The target is HyaF, a protein of the hydrogenase-1 operon in Enterobacteriaceae, and the binder is a nanobody. The structures and binding effects described here are computed predictions, not measurements.

Target sequence, possibly a single domain: MWQAATADTLPDDSLLPPPVAGLMNGLPLAHELLAHVRDPALQPHSINLTQLPLSEADRLFLARLCGHGNIQIRISGYGESQINATALRHLWHVRCLDALKGPLLDSYEICPLPELVLAAPEDLADSRQRLDEVCRWLETR

Starting nanobody: EVQLVESGGGVVQPGGSLRLSCVASRIDYKIGDAAWYRQTPGNQRDWLATILLYGSTLYADSVKGRFTVSRDNAKNTVYLQMNSLRPEDTALYYCRDMTRDYWGQGTLVTVSS

The two are predicted to dock like this:
Amino acid sequence: MWQAATADTLPDDSLLPPPVAGLMNGLPLAHELLAHVRDPALQPHSINLTQLPLSEADRLFLARLCGHGNIQIRISGYGESQINATALRHLWHVRCLDALKGPLLDSYEICPLPELVLAAPEDLADSRQRLDEVCRWLETR
Amino acid sequence: EVQLVESGGGVVQPGGSLRLSCVASRIDYKIGDAAWYRQTPGNQRDWLATILLYGSTLYADSVKGRFTVSRDNAKNTVYLQMNSLRPEDTALYYCRDMTRDYWGQGTLVTVSS
């Protein structure tokens, strides 16, 4: 059992070795993630877990191994996207869920910031137009 | 547009070996995480093996120990070495780039005496 002896003295229990019993493919994937982080070039990459033959034990192993960082982003709409920093810098766990049909995407993203978080140019244009409309309304009051 | 191109299929006797290759149709596209699948008529495509960008490999139990997936990033090529082939390995074999979800057209492998 992995539990902290004192909570205030541990930086992050996300890097504690989780149990490996029952794993099918979690260990090779862990080694791959390590190889990405150790590469000085650290090229952006997306590992799509949805399309890999991973058991629930594999998924829990990877989640515990990678841990939780200090940034959580939730994008709400028709469905939900969860973008969570792991305890490993440049490594993010991204899940996109359909409101009705379950998971659409489960991935680890190696990048400074996942592309999904960036504002689209058309969203910026719409925002400017809306603000201009509000300012015009205020000026005519 | 990117397509993958498989090669190396053919007819082989049981117990024989074949090596399949997979390249990209565009010279400027680097193959990402890659996988091999196979399909028999009337059935779904079965996953066989995956090789990730840094060389980590995953195998289906049905081919573990007989098939080896590998890659040569300098040549931008992914391989499937198939040994100890059996008649049930007869299928159309596909390469897939899992990063961008690109597929090839498949290469036929026939194992018969």

Residues are numbered sequentially along each chain, without an antibody numbering scheme. The site on HyaF spans a helical stretch carrying P28, E32, A35 and H36, a strand carrying H45, and loop residues N25, D39, Q51, L52 and P53. The nanobody meets it mainly through CDR2, with further contacts from CDR1, CDR3 and the framework. The starting design is the current lead until a variant beats it.

S56R: keep or toss? Toss; predicted binding is far worse. In CDR2, S56 sits against target P28 and E32, hydrogen bonding to the P28 backbone and to E32. The variant has no reliable pose. Arginine might seem a good partner for a glutamate, but it probably cannot fit where the small serine does.

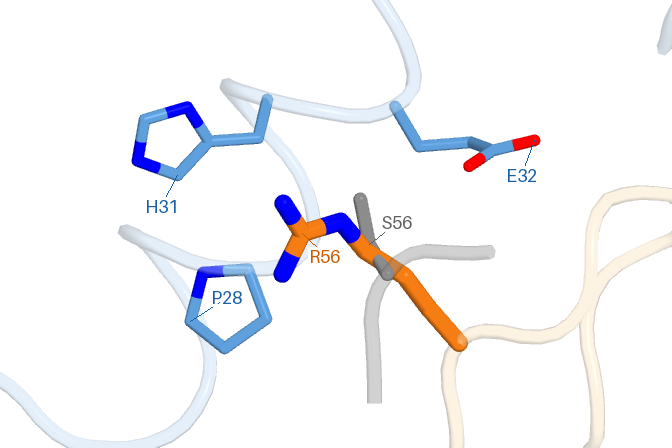
S56R beside target P28, H31 and E32, with the old side chain gray, the new one orange and the target's residues blue. Here and below, any dashes link polar atoms that lie close in one sampled model; a bond that most other predictions lack is treated as absent in the text.

What is the predicted effect of Y54Q with T57V? Negative. Y54 lies along target E32, A35, H36 and D39 and hydrogen bonds to D39, while its CDR2 neighbor T57 only grazes P28. The variant cannot be placed with confidence. Losing the broad ring is the likelier cause, though the substitutions are not separated. The lead stays.

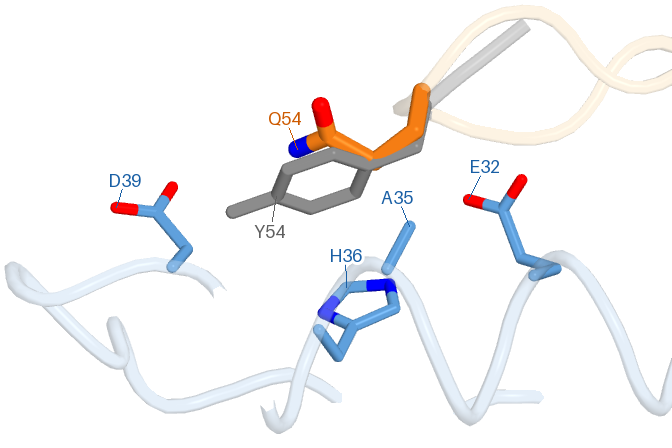
Y54Q, overlaid on the earlier pose, near target E32, A35, H36 and D39.

Does D33T with S56R compromise predicted binding? Yes, severely. D33, in CDR1, hydrogen bonds to target H45 but sits near the like charge of E32. Threonine removes that charge, yet no dependable pose emerges. S56R already does this alone, so little is learned about D33T.

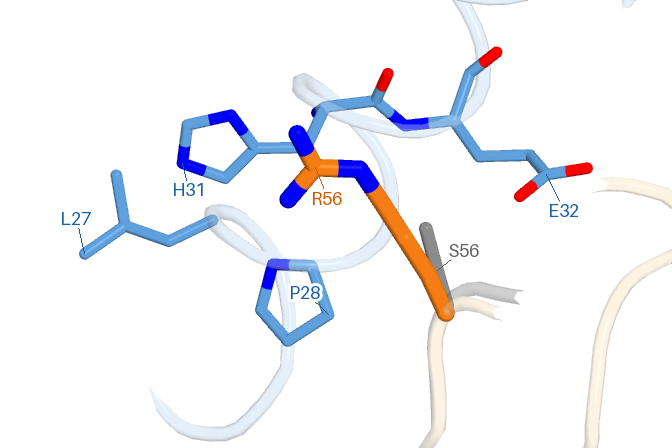
S56R, overlaid on the earlier pose, near target P28, H31 and E32.

What is the expected outcome of L52T, Y54T and S56N together? Binding is likely much impaired. All these binder positions contact target E32 in the lead, and the variant finds no settled pose. The threonines offer less packing surface and asparagine is bulkier than serine, so any of them could contribute.

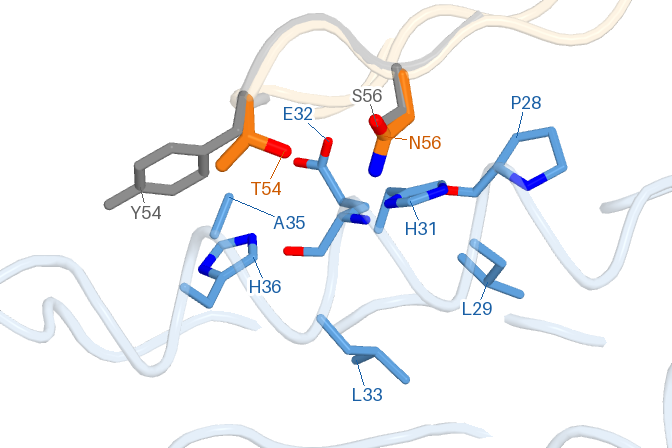
Y54T and S56N, overlaid on the earlier pose, near target P28, E32, A35 and H36.

Does L52I with Y54N hurt or help? It hurts predicted binding badly, leaving the pose uncertain. Isoleucine moves the branch point of the binder residue resting on target E32. Asparagine is probably too short to cover the helix and reach D39 as Y54 does.

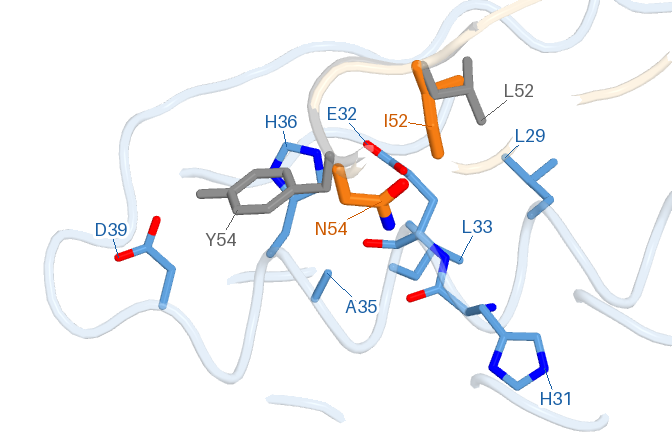
Y54N and L52I, overlaid on the earlier pose, near target L29, E32, H36 and D39.

Would swapping the current lead for the L52F variant improve our binder? Yes, a predicted improvement, and it becomes the lead. Binder L52 packs against target E32, and phenylalanine keeps that contact while reaching L29. Binder L58 also picks up target P28, although M98 loses Q51. The larger ring appears to fill hydrophobic space that leucine leaves open.

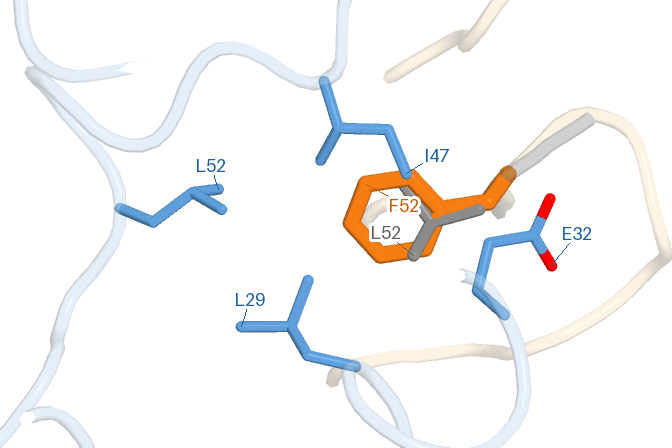
L52F among target L29, E32, I47 and L52.

D33S with L53M: keep or toss? Toss; expected binding falls sharply and no convincing pose remains. In the lead, D33 hydrogen bonds to target H45, and L53 rests on H36 while its backbone bonds to E32. A shorter serine or a more flexible methionine could each loosen this patch.

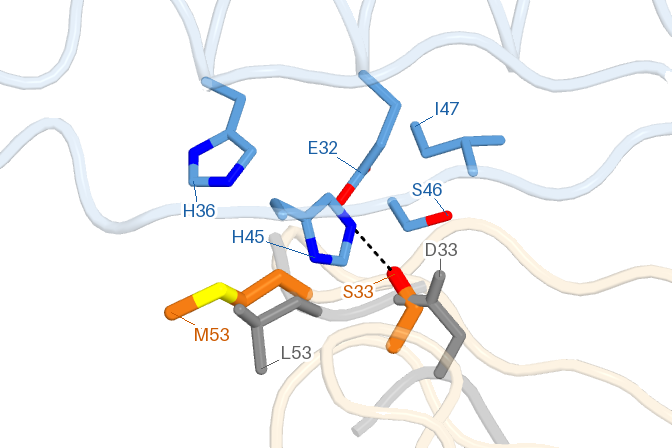
L53M and D33S near target E32, H36 and H45.

What does R96K do to predicted binding? Neutral. R96, in CDR3, hydrogen bonds to target Q51, whereas lysine keeps the charge but makes no lasting contact. That bond therefore seems to contribute little. The lead retains arginine.

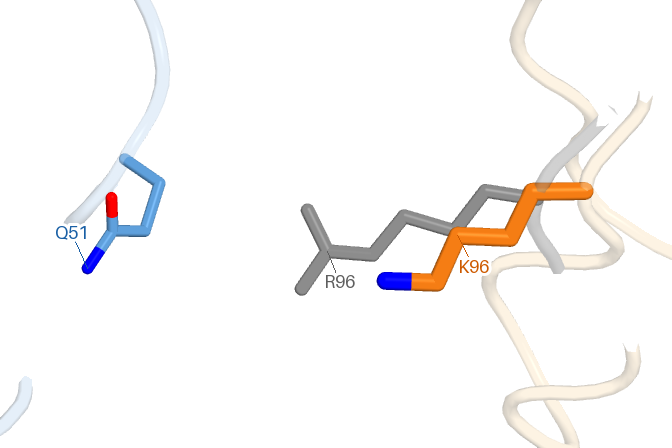
R96K near target Q51.

Do T50I, S56T and L58R together compromise expected binding? Yes, heavily, and the model cannot settle on a pose. Binder T50 only brushes target L52, S56 bonds to P28 and E32, and L58 lies against N25, P28 and L52. Added bulk at 50 or 56, or a charge on the largely nonpolar patch under 58, could be responsible.

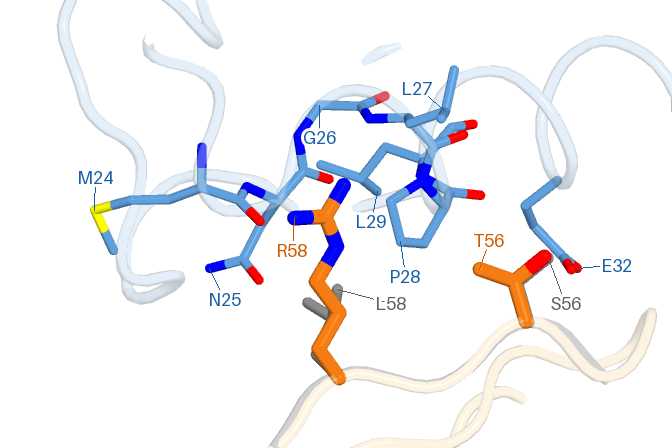
L58R and S56T, overlaid on the earlier pose, near target N25, P28, L29 and E32.

How is Y54I with S56Y expected to compare with the current lead? Far worse, with no trustworthy pose. Isoleucine cannot make the Y54 hydrogen bond to target D39, and tyrosine at 56 probably crowds the space by P28 and E32.

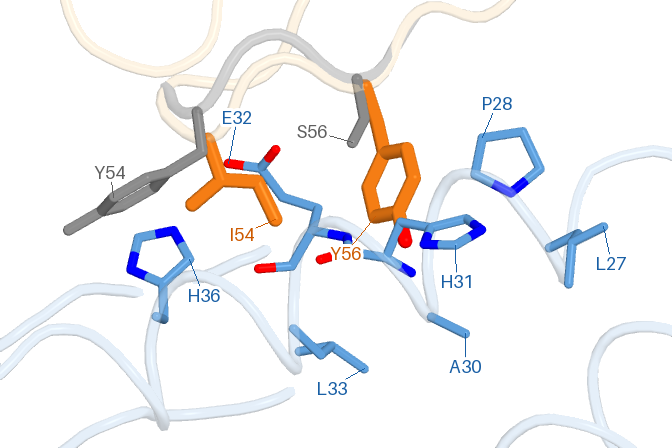
Y54I and S56Y, overlaid on the earlier pose, near target P28, E32 and H36.

Does L58Y hurt or help? It hurts predicted binding greatly. Tyrosine keeps leucine's packing on target N25 and L52, trades P28 for P53, and hydrogen bonds to the backbone of N25 and L29. Elsewhere, binder F52 gains target L52, but Y54 stops packing on D39 and R96 loses its bond to Q51. The contacts do not fully explain so large a drop, though the ring may nudge the nanobody out of position.

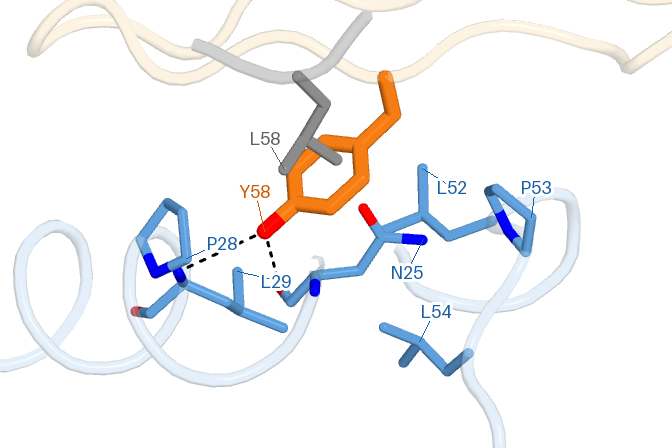
L58Y among target N25, P28, L29, L52 and P53.

Would moving to L58I with R100H give us a better binder? Yes, by prediction, and both substitutions enter the lead. I58 touches target N25, P28 and L52 just as leucine does, and neither residue at CDR3 position 100 steadily touches the target. The contacts do not explain the gain or say which substitution earns it.

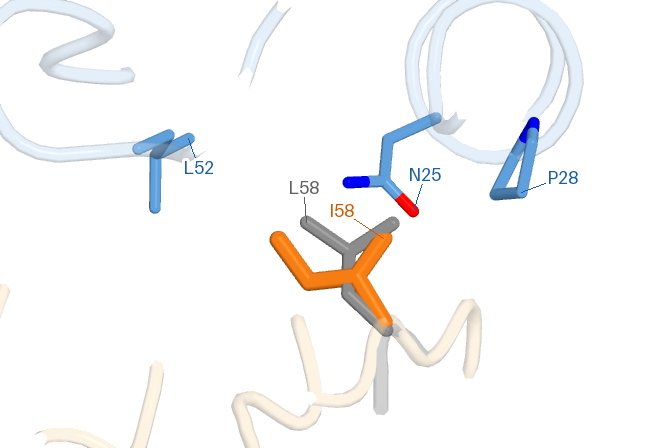
L58I against target N25, P28 and L52.

D33S, T57I and R96F: keep or toss? Toss; modelled binding is much weaker and the pose is unresolved. Binder T57 and R96 only skim target P28 and Q51, so altering the D33 contact with H45 is a natural suspect. The new hydrophobic side chains may also interfere.

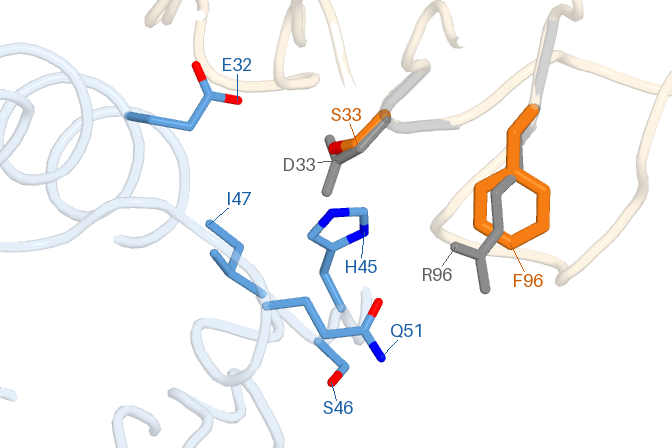
D33S and R96F, overlaid on the earlier pose, near target E32, H45 and Q51.

What is the predicted effect of D33L, Y54R and I58V? Strongly negative, with no reliable placement. Leucine cannot make the D33 hydrogen bond to target H45. Arginine could in principle pair with target D39, but gives up the Y54 ring along the helix. Valine shortens the side chain facing N25, P28 and L52, with an effect that cannot be separated here.

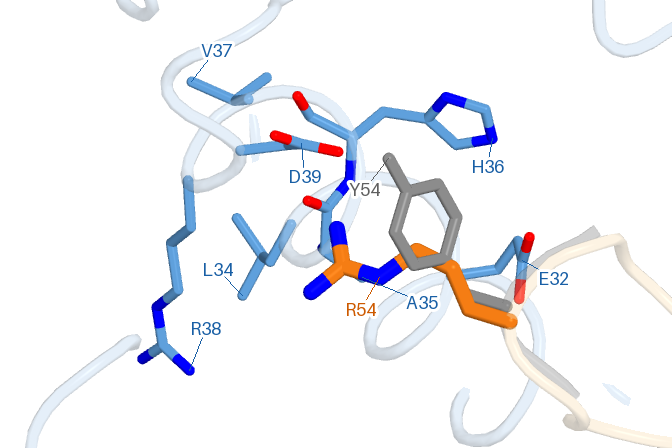
Y54R, overlaid on the earlier pose, near target E32, A35, H36 and D39.

Do D33G, Y54P and T99S compromise predicted binding? Yes, drastically, and the pose becomes indeterminate. D33 and CDR3's T99 both touch target H45, and both shrink. Proline removes the ring at 54 and also its backbone NH, the likely donor in a hydrogen bond to target E32.

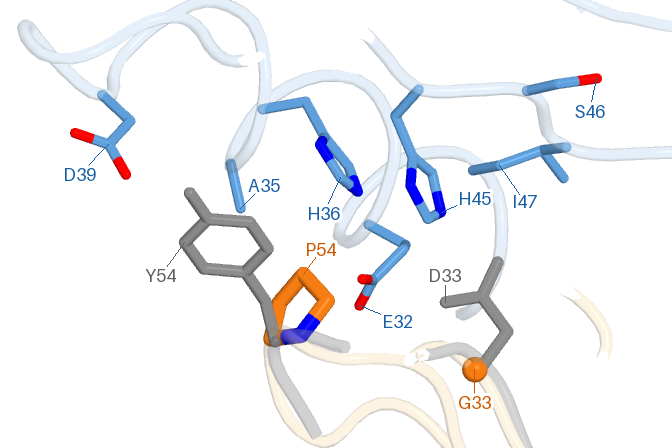
Y54P and D33G, overlaid on the earlier pose, near target E32, H36, D39 and H45.

What should we expect from G55V with R96T? Likely impaired binding, so the lead stands. Binder position 55 only grazes target E32 before and after, and T96 loses a faint contact with Q51. Framework W47 gains target L52, while D33 stops packing on H45. These small shifts explain little, but valine may strain a CDR2 turn that suits glycine.

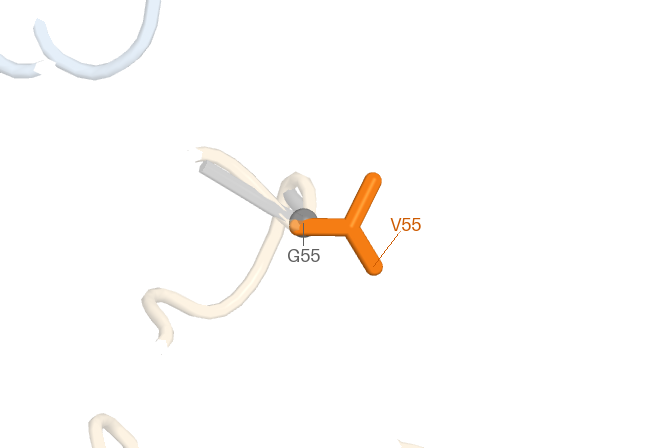
G55V, with no target residue close enough to be drawn.

Do T50G, I58V and T99M hurt or help? They help predicted binding, and all are carried forward. G50 gives up a marginal contact with target L52. V58 keeps N25 but exchanges P28 and L52 for L29 and P53, and M99 packs on H45 as threonine does. Binder W47 gains target L52 and the Y59 backbone bonds to N25, while D33 stops packing on H45. Smaller side chains at 50 and 58 may let this edge settle closer, but no substitution can be credited alone, and I58V also appears in a much poorer variant.

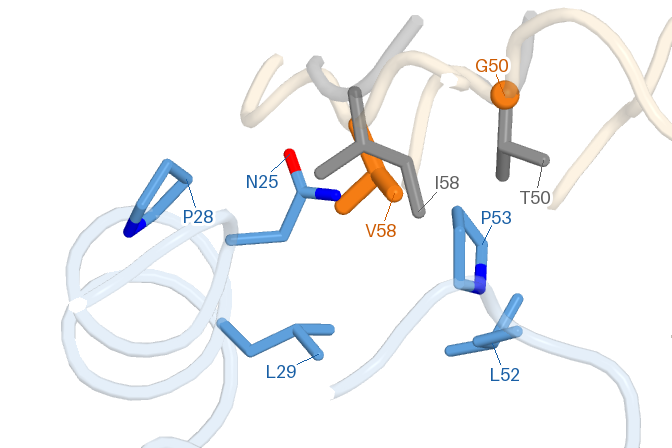
I58V and T50G near target N25, L29, L52 and P53.

This variant is the best overall, carrying T50G, L52F, L58V, T99M and R100H. Its predicted binding is far better than the start's, with moderate confidence in the modelled interface.

Final nanobody: EVQLVESGGGVVQPGGSLRLSCVASRIDYKIGDAAWYRQTPGNQRDWLAGIFLYGSTVYADSVKGRFTVSRDNAKNTVYLQMNSLRPEDTALYYCRDMMHDYWGQGTLVTVSS

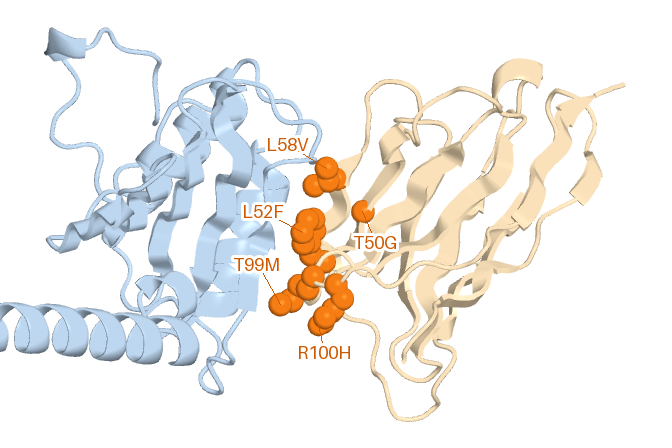
The final complex, with the target pale blue, the binder pale orange and side chains that differ from the start as orange spheres.

The predictions favor a CDR2 fitted closely around target E32, which takes hydrogen bonds from the backbone of binder residues 53, 54 and 56. They favor phenylalanine at 52 to cover target L29, E32 and I47, and small serine at 56 to bond to P28 and E32. Position 58 suits a compact aliphatic side chain facing target N25, next to W47 on target L52 and P53.

The best design also keeps Y54 along the helix to target D39, L53 on H36 and H45, and D33 bonded to H45 despite the nearby E32. Every variant altering these fares worse, though always with other substitutions present. G50 and M99 are supported only in combination with V58, and binder position 96 tolerates lysine. The clearest things to avoid are arginine at 56 and tyrosine at 58, each predicted to weaken binding greatly on its own.